The starting design is a nanobody that rests all three of its CDR loops on the bacterial RQC P-site tRNA stabilizing factor.

Target sequence: MRLDKFLKVSRLIKRRTVANTVSEMGRVLVNGNPAKPAKQLKIGDVIEIEYSNRVEKVEVIVIPTGNVSVQEASNLYKVL

Starting nanobody: QVQLVESGGGSVQAGGSLRLSCAASGRNFGDYSMAWFRQAPGKERENVAVIIVFIGIAYYAESVKGRFTISRDNAKNTVYLQMNSLKPEDTAVYYCAATKSPTNPDPEPSEVDYWGQGTQVTVSS

In silico complex, binder last:
Amino acid sequence: MRLDKFLKVSRLIKRRTVANTVSEMGRVLVNGNPAKPAKQLKIGDVIEIEYSNRVEKVEVIVIPTGNVSVQEASNLYKVL
Amino acid sequence: QVQLVESGGGSVQAGGSLRLSCAASGRNFGDYSMAWFRQAPGKERENVAVIIVFIGIAYYAESVKGRFTISRDNAKNTVYLQMNSLKPEDTAVYYCAATKSPTNPDPEPSEVDYWGQGTQVTVSS
């Protein structure tokens, strides 16, 4: 699954276009490296989102194959 | 935690311009989506413009694209709305808003965490 799609479906970033922009600006790291929006994620990948005053760090637990409900979105990752 | 104070409202003739300011108090200004909403008489409050502060990217309602510009001054913790080519239908109370979701480009009113008190904008024909 693309990084920008995962960020959207997990609700880490609510809109895919915003996830794309934030990633293009180098604000999203995958396994310690800045990642493009098209980066293919796998289970166990570590994502960091660099805000102004904090970093949100998560591990990918599930790569979904279908629709994800709001209640299920946080189950796709583990907060580190 | 965050207090929002709007200024710059007033009356102007159609075709005119106004600049609204929103001074934000509190910590972590860069971790919000900042927005302007407006409410015309008899209408629901609607989102007009949003800035995602930490990346400086702006989003606009279709009705104001090309006429309104949202901007920020991080040193002053202030957000601006430059309103050009004003029309009578822009007449409303304008509210500054902040959301704790730093990446939301189109917050609904229910997603807003902090509201300002509002400033009146009146555009006469």

Numbering runs sequentially along each chain, without an antibody scheme. Nothing here comes from an assay: structures and effects on binding are all predictions.

In CDR1, Asp31 hydrogen-bonds to the backbone of target Ser52 and Asn53. In CDR2, Phe54 lies against target Val22, Arg27 and Tyr51, while Ile52 and Ile55 meet target Val18 and Met25. In CDR3, Pro102 sits on target Tyr51, Thr103 and Pro105 share target Val18, and Asp106 and Glu111 form salt bridges with target Arg15 and Lys14.

## Step 1: position 104

What is the prediction for Asn104Tyr and binding? It impairs binding greatly. Asn104 only grazes target Lys14, yet with tyrosine the nanobody cannot be placed reliably. A bulky ring may not fit there.

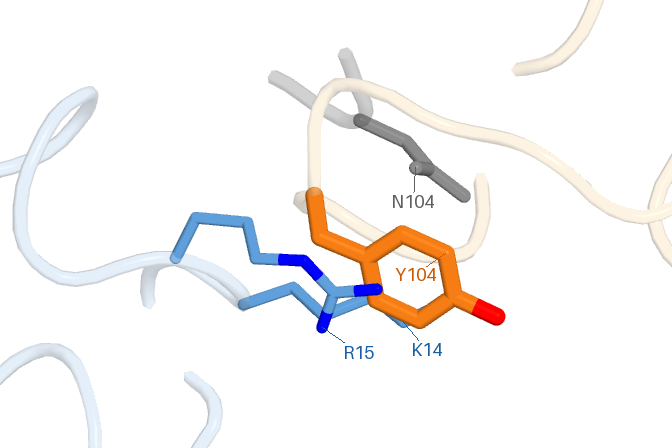
Asn104Tyr overlaid on the parent's pose, with the old side chain gray, the new one orange, and target Lys14 and Arg15 blue. These views use one predicted model apiece and draw its polar contacts as dashes; the text goes by what most predictions agree on, which may be fewer bonds.

## Step 2: position 102

If Pro102Ile were the only difference from the parent, the best design so far, would predicted binding stay the same? No, it would fall sharply. Proline lies against target Tyr51, and the isoleucine variant has no dependable pose. Both are nonpolar, so proline's compact, rigid ring is probably what matters.

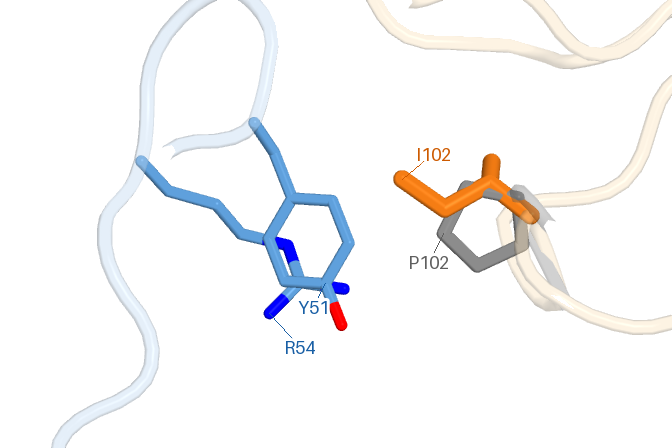
Pro102Ile with target Tyr51 and Arg54.

## Step 3: position 54

What does Phe54Thr do to modelled affinity? It lowers it greatly, leaving no convincing complex. Phenylalanine spans target Val22, Arg27 and Tyr51, a surface that small, polar threonine probably cannot cover.

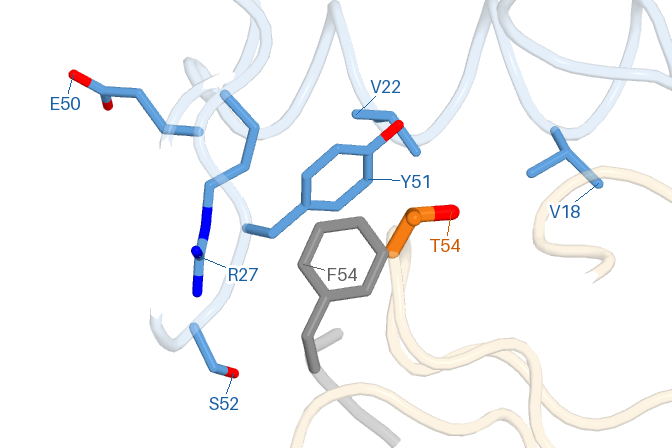
Phe54Thr overlaid on the parent's pose, with target Val22, Arg27 and Tyr51.

## Step 4: positions 57 and 105

Does Ile57Val+Pro105Asp make the nanobody a weaker binder? No, it is predicted to be much stronger, and it becomes the parent. Asp105 keeps proline's contacts with target Arg15 and Val18 and adds a salt bridge to that arginine, while binder Asn104 gains a hydrogen bond to target Lys14. In CDR2, Val57 brushes target Thr21, as isoleucine does, and now Met25 too. Charge pairing is a plausible cause, but neither edit is tested alone.

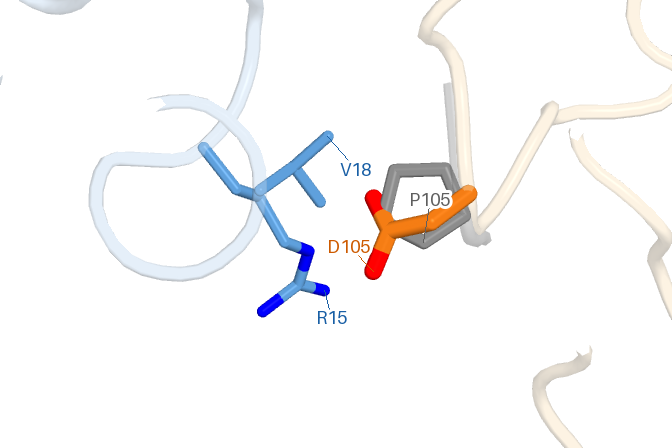
Pro105Asp with target Arg15 and Val18.

## Step 5: position 30

What is the impact of Gly30Lys on computed binding strength? It decreases. In CDR1, glycine skims target Ser52 and Asn53. Lysine and its neighbor Asp31 now press on target Ser52, but binder Asp106 loses its salt bridge to target Arg15, and Phe54 loses the parent's contact with target Glu50. Added positive charge may suit this basic site poorly.

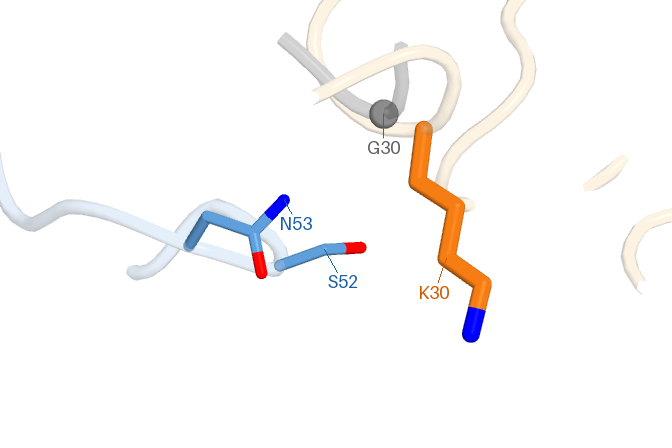
Gly30Lys with target Ser52 and Asn53.

## Step 6: positions 54 and 100

At a best estimate, does Phe54Met+Lys100Asp strengthen, weaken or preserve binding? It weakens it severely, by this prediction, and no trustworthy pose emerges. Flexible methionine replaces the ring lying on target Val22, Arg27, Glu50, Tyr51 and Ser52. In CDR3, Lys100 hardly reaches target Arg54, and although an acid there sounds attractive, its own effect cannot be separated.

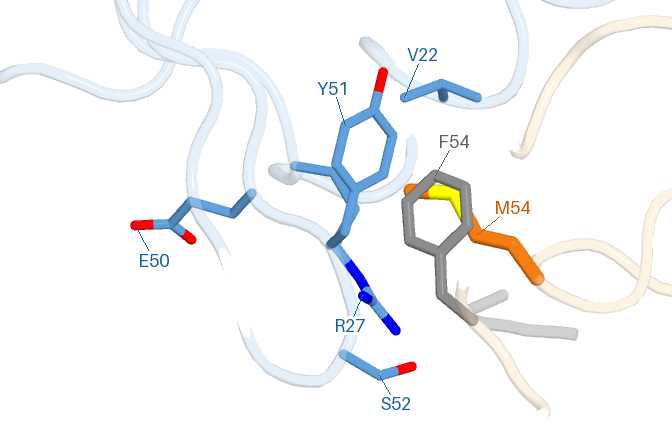
Phe54Met with target Val22, Arg27 and Tyr51.

## Step 7: position 59

How about Tyr59His and predicted binding? The edit impairs it badly. This CDR2 tyrosine lightly touches target Val18 and Thr21, whereas histidine brushes target Arg15. Binder Thr103 regains target Val18, but Phe54 loses its backbone hydrogen bond to target Arg27 and its contact with target Glu50. Tyrosine may help position the loop.

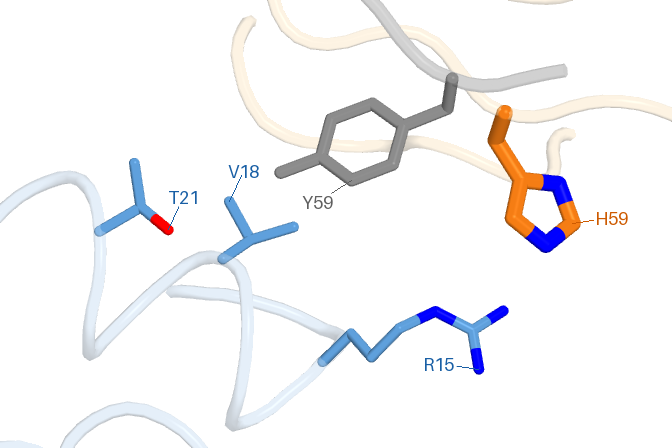
Tyr59His with target Arg15, Val18 and Thr21.

## Step 8: positions 59 and 103

If only Tyr59Thr+Thr103Tyr set a design apart from the parent, would modelled binding stay the same? Yes, roughly, and the parent is kept. Thr103 rests on target Ile13; tyrosine also reaches target Val22, Ile49 and Tyr51 and hydrogen-bonds to the Glu50 backbone. Meanwhile binder Phe54 gives up target Val22, Glu50 and the hydrogen bond to Arg27, and Thr59 merely grazes target Arg15. Gains and losses may cancel.

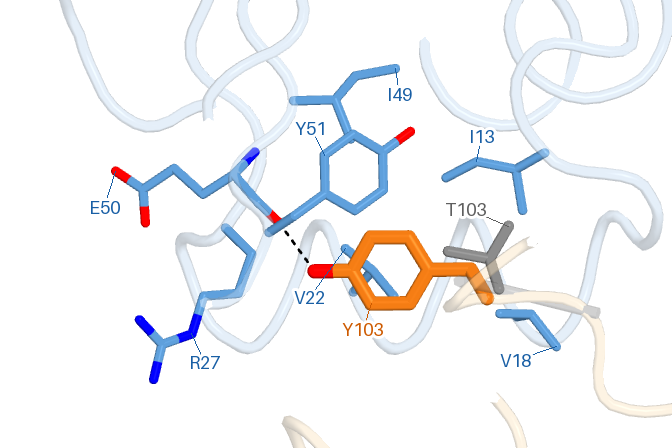
Thr103Tyr with target Ile13, Val22, Ile49, Glu50 and Tyr51.

## Step 9: position 102

What does Pro102Phe do to predicted affinity? It lowers it steeply. An aromatic ring might seem a natural partner for target Tyr51, where proline sits, but no reliable complex forms. As with isoleucine, extra bulk or a looser backbone could be responsible.

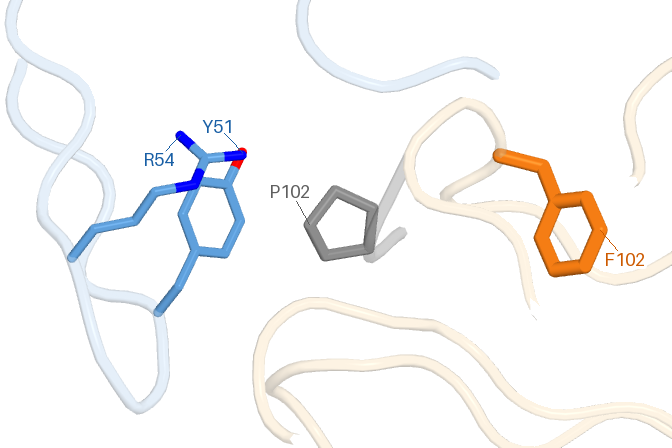
Pro102Phe overlaid on the parent's pose, with target Tyr51 and Arg54.

## Step 10: positions 30 and 104

Does Gly30Ser+Asn104Asp make a weaker binder? No, computed binding is about unchanged, so the parent stays. Serine, like glycine, skims target Ser52 and Asn53, while Asp104 turns the hydrogen bond with target Lys14 into a salt bridge. Binder Asp31 shifts its packing from target Asn53 to Ser52, and binder Ile52 and Phe54 lose target Val18 and Glu50, respectively. A new salt bridge does not guarantee a net gain.

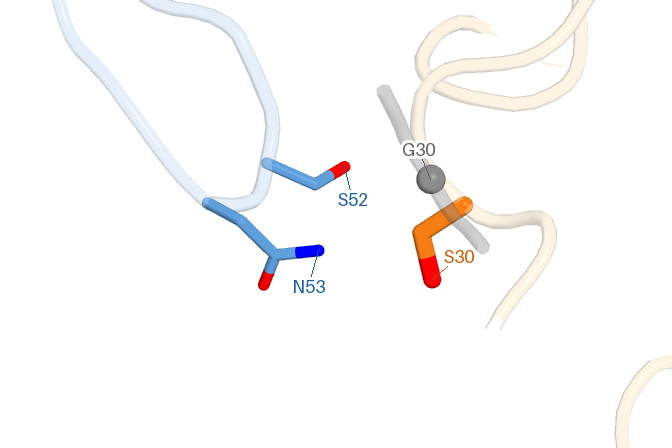
Gly30Ser with target Ser52 and Asn53.

## Step 11: position 52

What impact does Ile52Leu have on expected binding strength? It increases, and the edit is carried forward. Leucine touches target Val18 more lightly than isoleucine does, while binder Ile55 gains target Arg27 and Phe54 loses target Glu50. Moving the side chain's branch may let CDR2 settle better, though the contacts give no clear explanation.

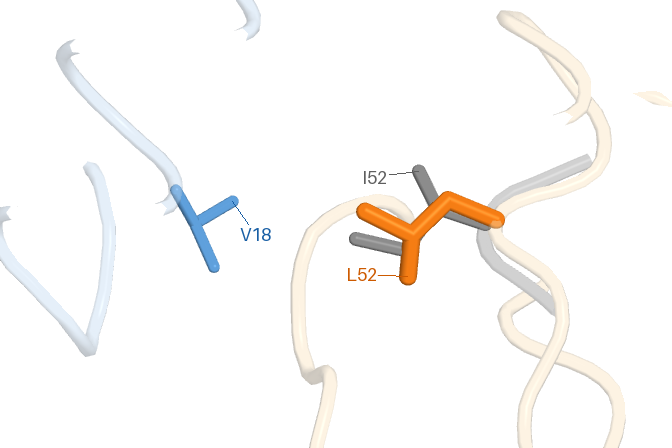
Ile52Leu with target Val18.

## Step 12: positions 31 and 54

Would you estimate that Asp31Pro+Phe54Tyr strengthens, weakens or preserves binding? It weakens it greatly in the prediction, and the placement becomes uncertain. Proline lacks the carboxylate suited to bonding with the backbone of target Ser52 and Asn53. Tyrosine adds a hydroxyl to the ring lying against target Val22, Arg27 and Tyr51. Either could do the damage.

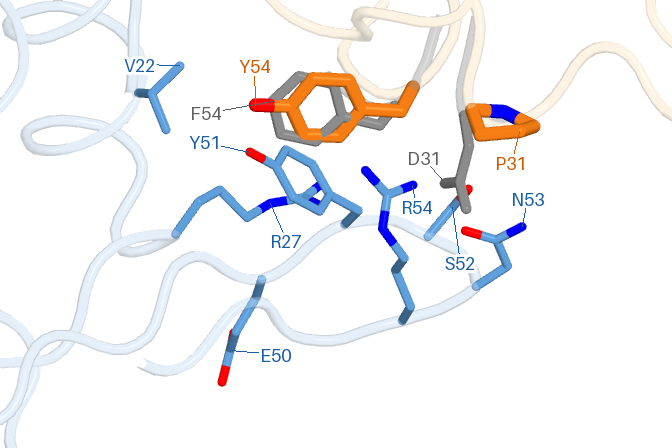
Asp31Pro+Phe54Tyr with target Val22, Arg27, Tyr51, Ser52 and Asn53.

## Step 13: positions 30 and 54

And Gly30Ser+Phe54Asn? The pair impairs modelled binding severely, with no credible pose. In this parent, the Gly30 backbone hydrogen-bonds to target Ser52. Serine is tolerated in step 10, so suspicion falls on putting polar asparagine against target Val22 and Tyr51, although that edit is not isolated.

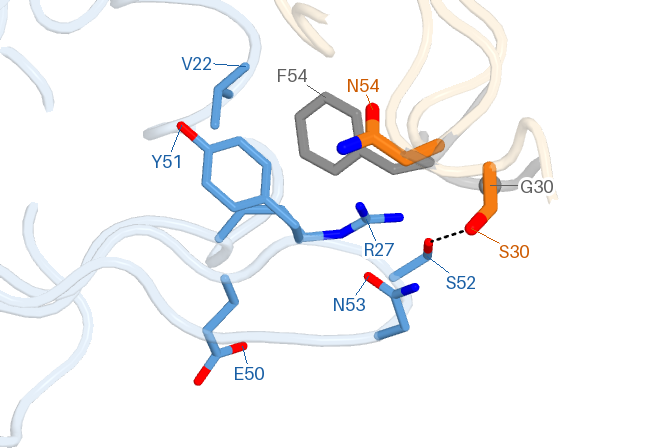
Gly30Ser+Phe54Asn with target Val22, Arg27, Tyr51, Ser52 and Asn53.

## Step 14: position 30

With Gly30Asp as the only difference, would predicted binding stay the same? No, it would increase, and this design becomes the parent. Glycine's backbone hydrogen bond to target Ser52 disappears, and aspartate only brushes that serine and Asn53. However, binder Asn28 gains a hydrogen bond to target Asn53, and Asp31 moves its packing from target Asn53 to Ser52. The benefit may come through these neighbors or through overall charge.

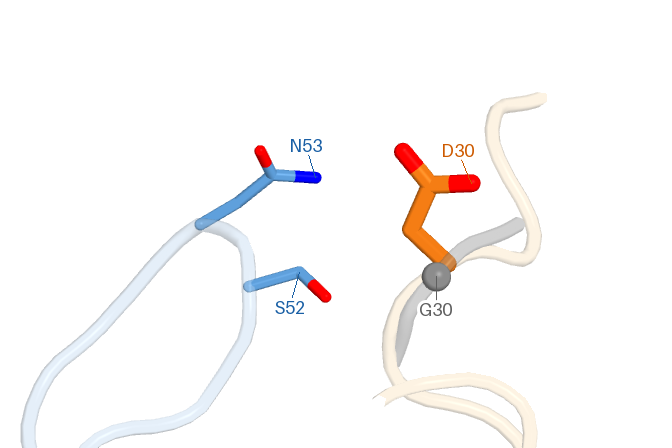
Gly30Asp with target Ser52 and Asn53.

## Step 15: position 52

What does Leu52Glu do to computed affinity? It lowers it drastically, leaving the nanobody without a settled position. Leucine makes only slight contact with target Val18, but a carboxylate beside that nonpolar side chain would probably shed water without finding a partner.

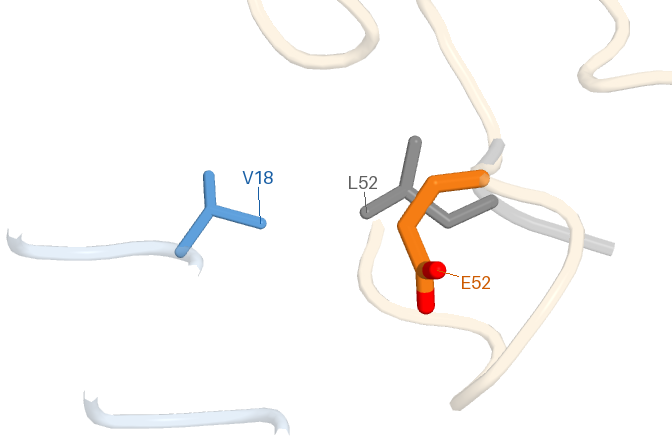
Leu52Glu overlaid on the parent's pose, with target Val18.

## Step 16: position 103

Does Thr103Trp make a weaker binder? Yes, far weaker, by prediction. Threonine rests on target Ile13, whereas tryptophan yields no well-defined complex. Tyrosine fits here alongside Tyr59Thr, so there seems to be some room, though perhaps too little for a double ring.

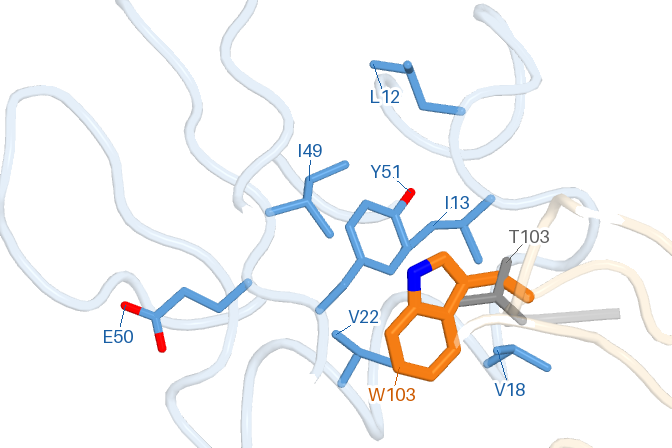
Thr103Trp with target Ile13, Val18, Val22 and Tyr51.

## Step 17: position 28

What is the impact of Asn28His on modelled binding strength? It decreases. In CDR1, histidine leans on target Asn53 without asparagine's hydrogen bond. Binder Asp30 picks up a hydrogen bond to that residue and contact with target Ser52, while Asp31 shifts back from target Ser52 to Asn53. These exchanges do not clearly explain the decline.

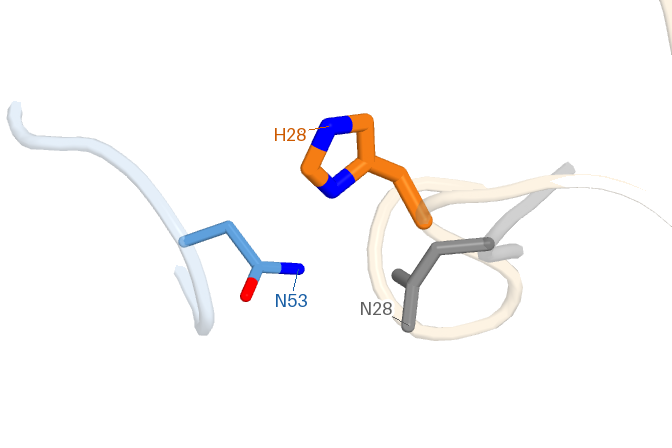
Asn28His with target Asn53.

## What the target wants

The best design carries Gly30Asp+Ile52Leu+Ile57Val+Pro105Asp. It has a confidently modelled interface and is predicted to bind far better than the start.

Final nanobody: QVQLVESGGGSVQAGGSLRLSCAASGRNFDDYSMAWFRQAPGKERENVAVILVFIGVAYYAESVKGRFTISRDNAKNTVYLQMNSLKPEDTAVYYCAATKSPTNDDPEPSEVDYWGQGTQVTVSS

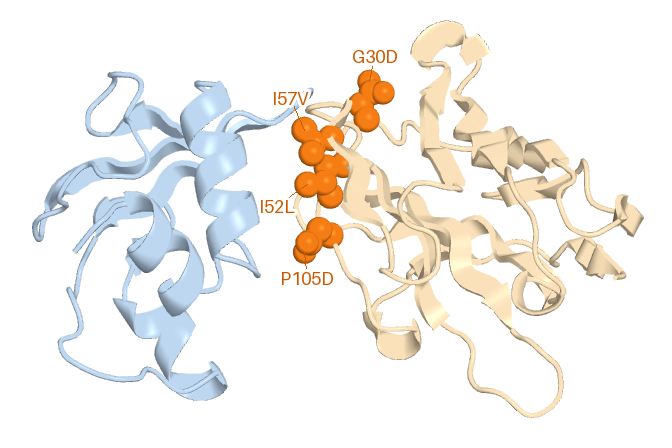
The final complex, with the target pale blue, the binder pale orange and the changed side chains as orange spheres.

The predictions favor a nonpolar center: Phe54 against target Val22, Arg27 and Tyr51, Pro102 on that same tyrosine, and Thr103 on target Ile13. Along the target helix bearing Val18, Thr21 and Met25, they favor aliphatic side chains at binder positions 52, 55 and 57, with leucine preferred at 52, and tyrosine at 59.

Around this center they favor acidic and polar groups. Binder Asp105 and Glu111 pair with target Arg15 and Lys14, and Asn104 also bonds to that lysine. Binder Asn28 and Asp31 hydrogen-bond to the target loop at Ser52 and Asn53, with Asp30 beside them.

They argue against replacing the binder's Phe54 or Pro102, since every design that does so fares far worse. They also disfavor tryptophan at 103, tyrosine at 104, glutamate at 52, lysine at 30, and histidine at 28 or 59. Several of those positions hardly touch the target, so light contact does not mean a residue is free to change.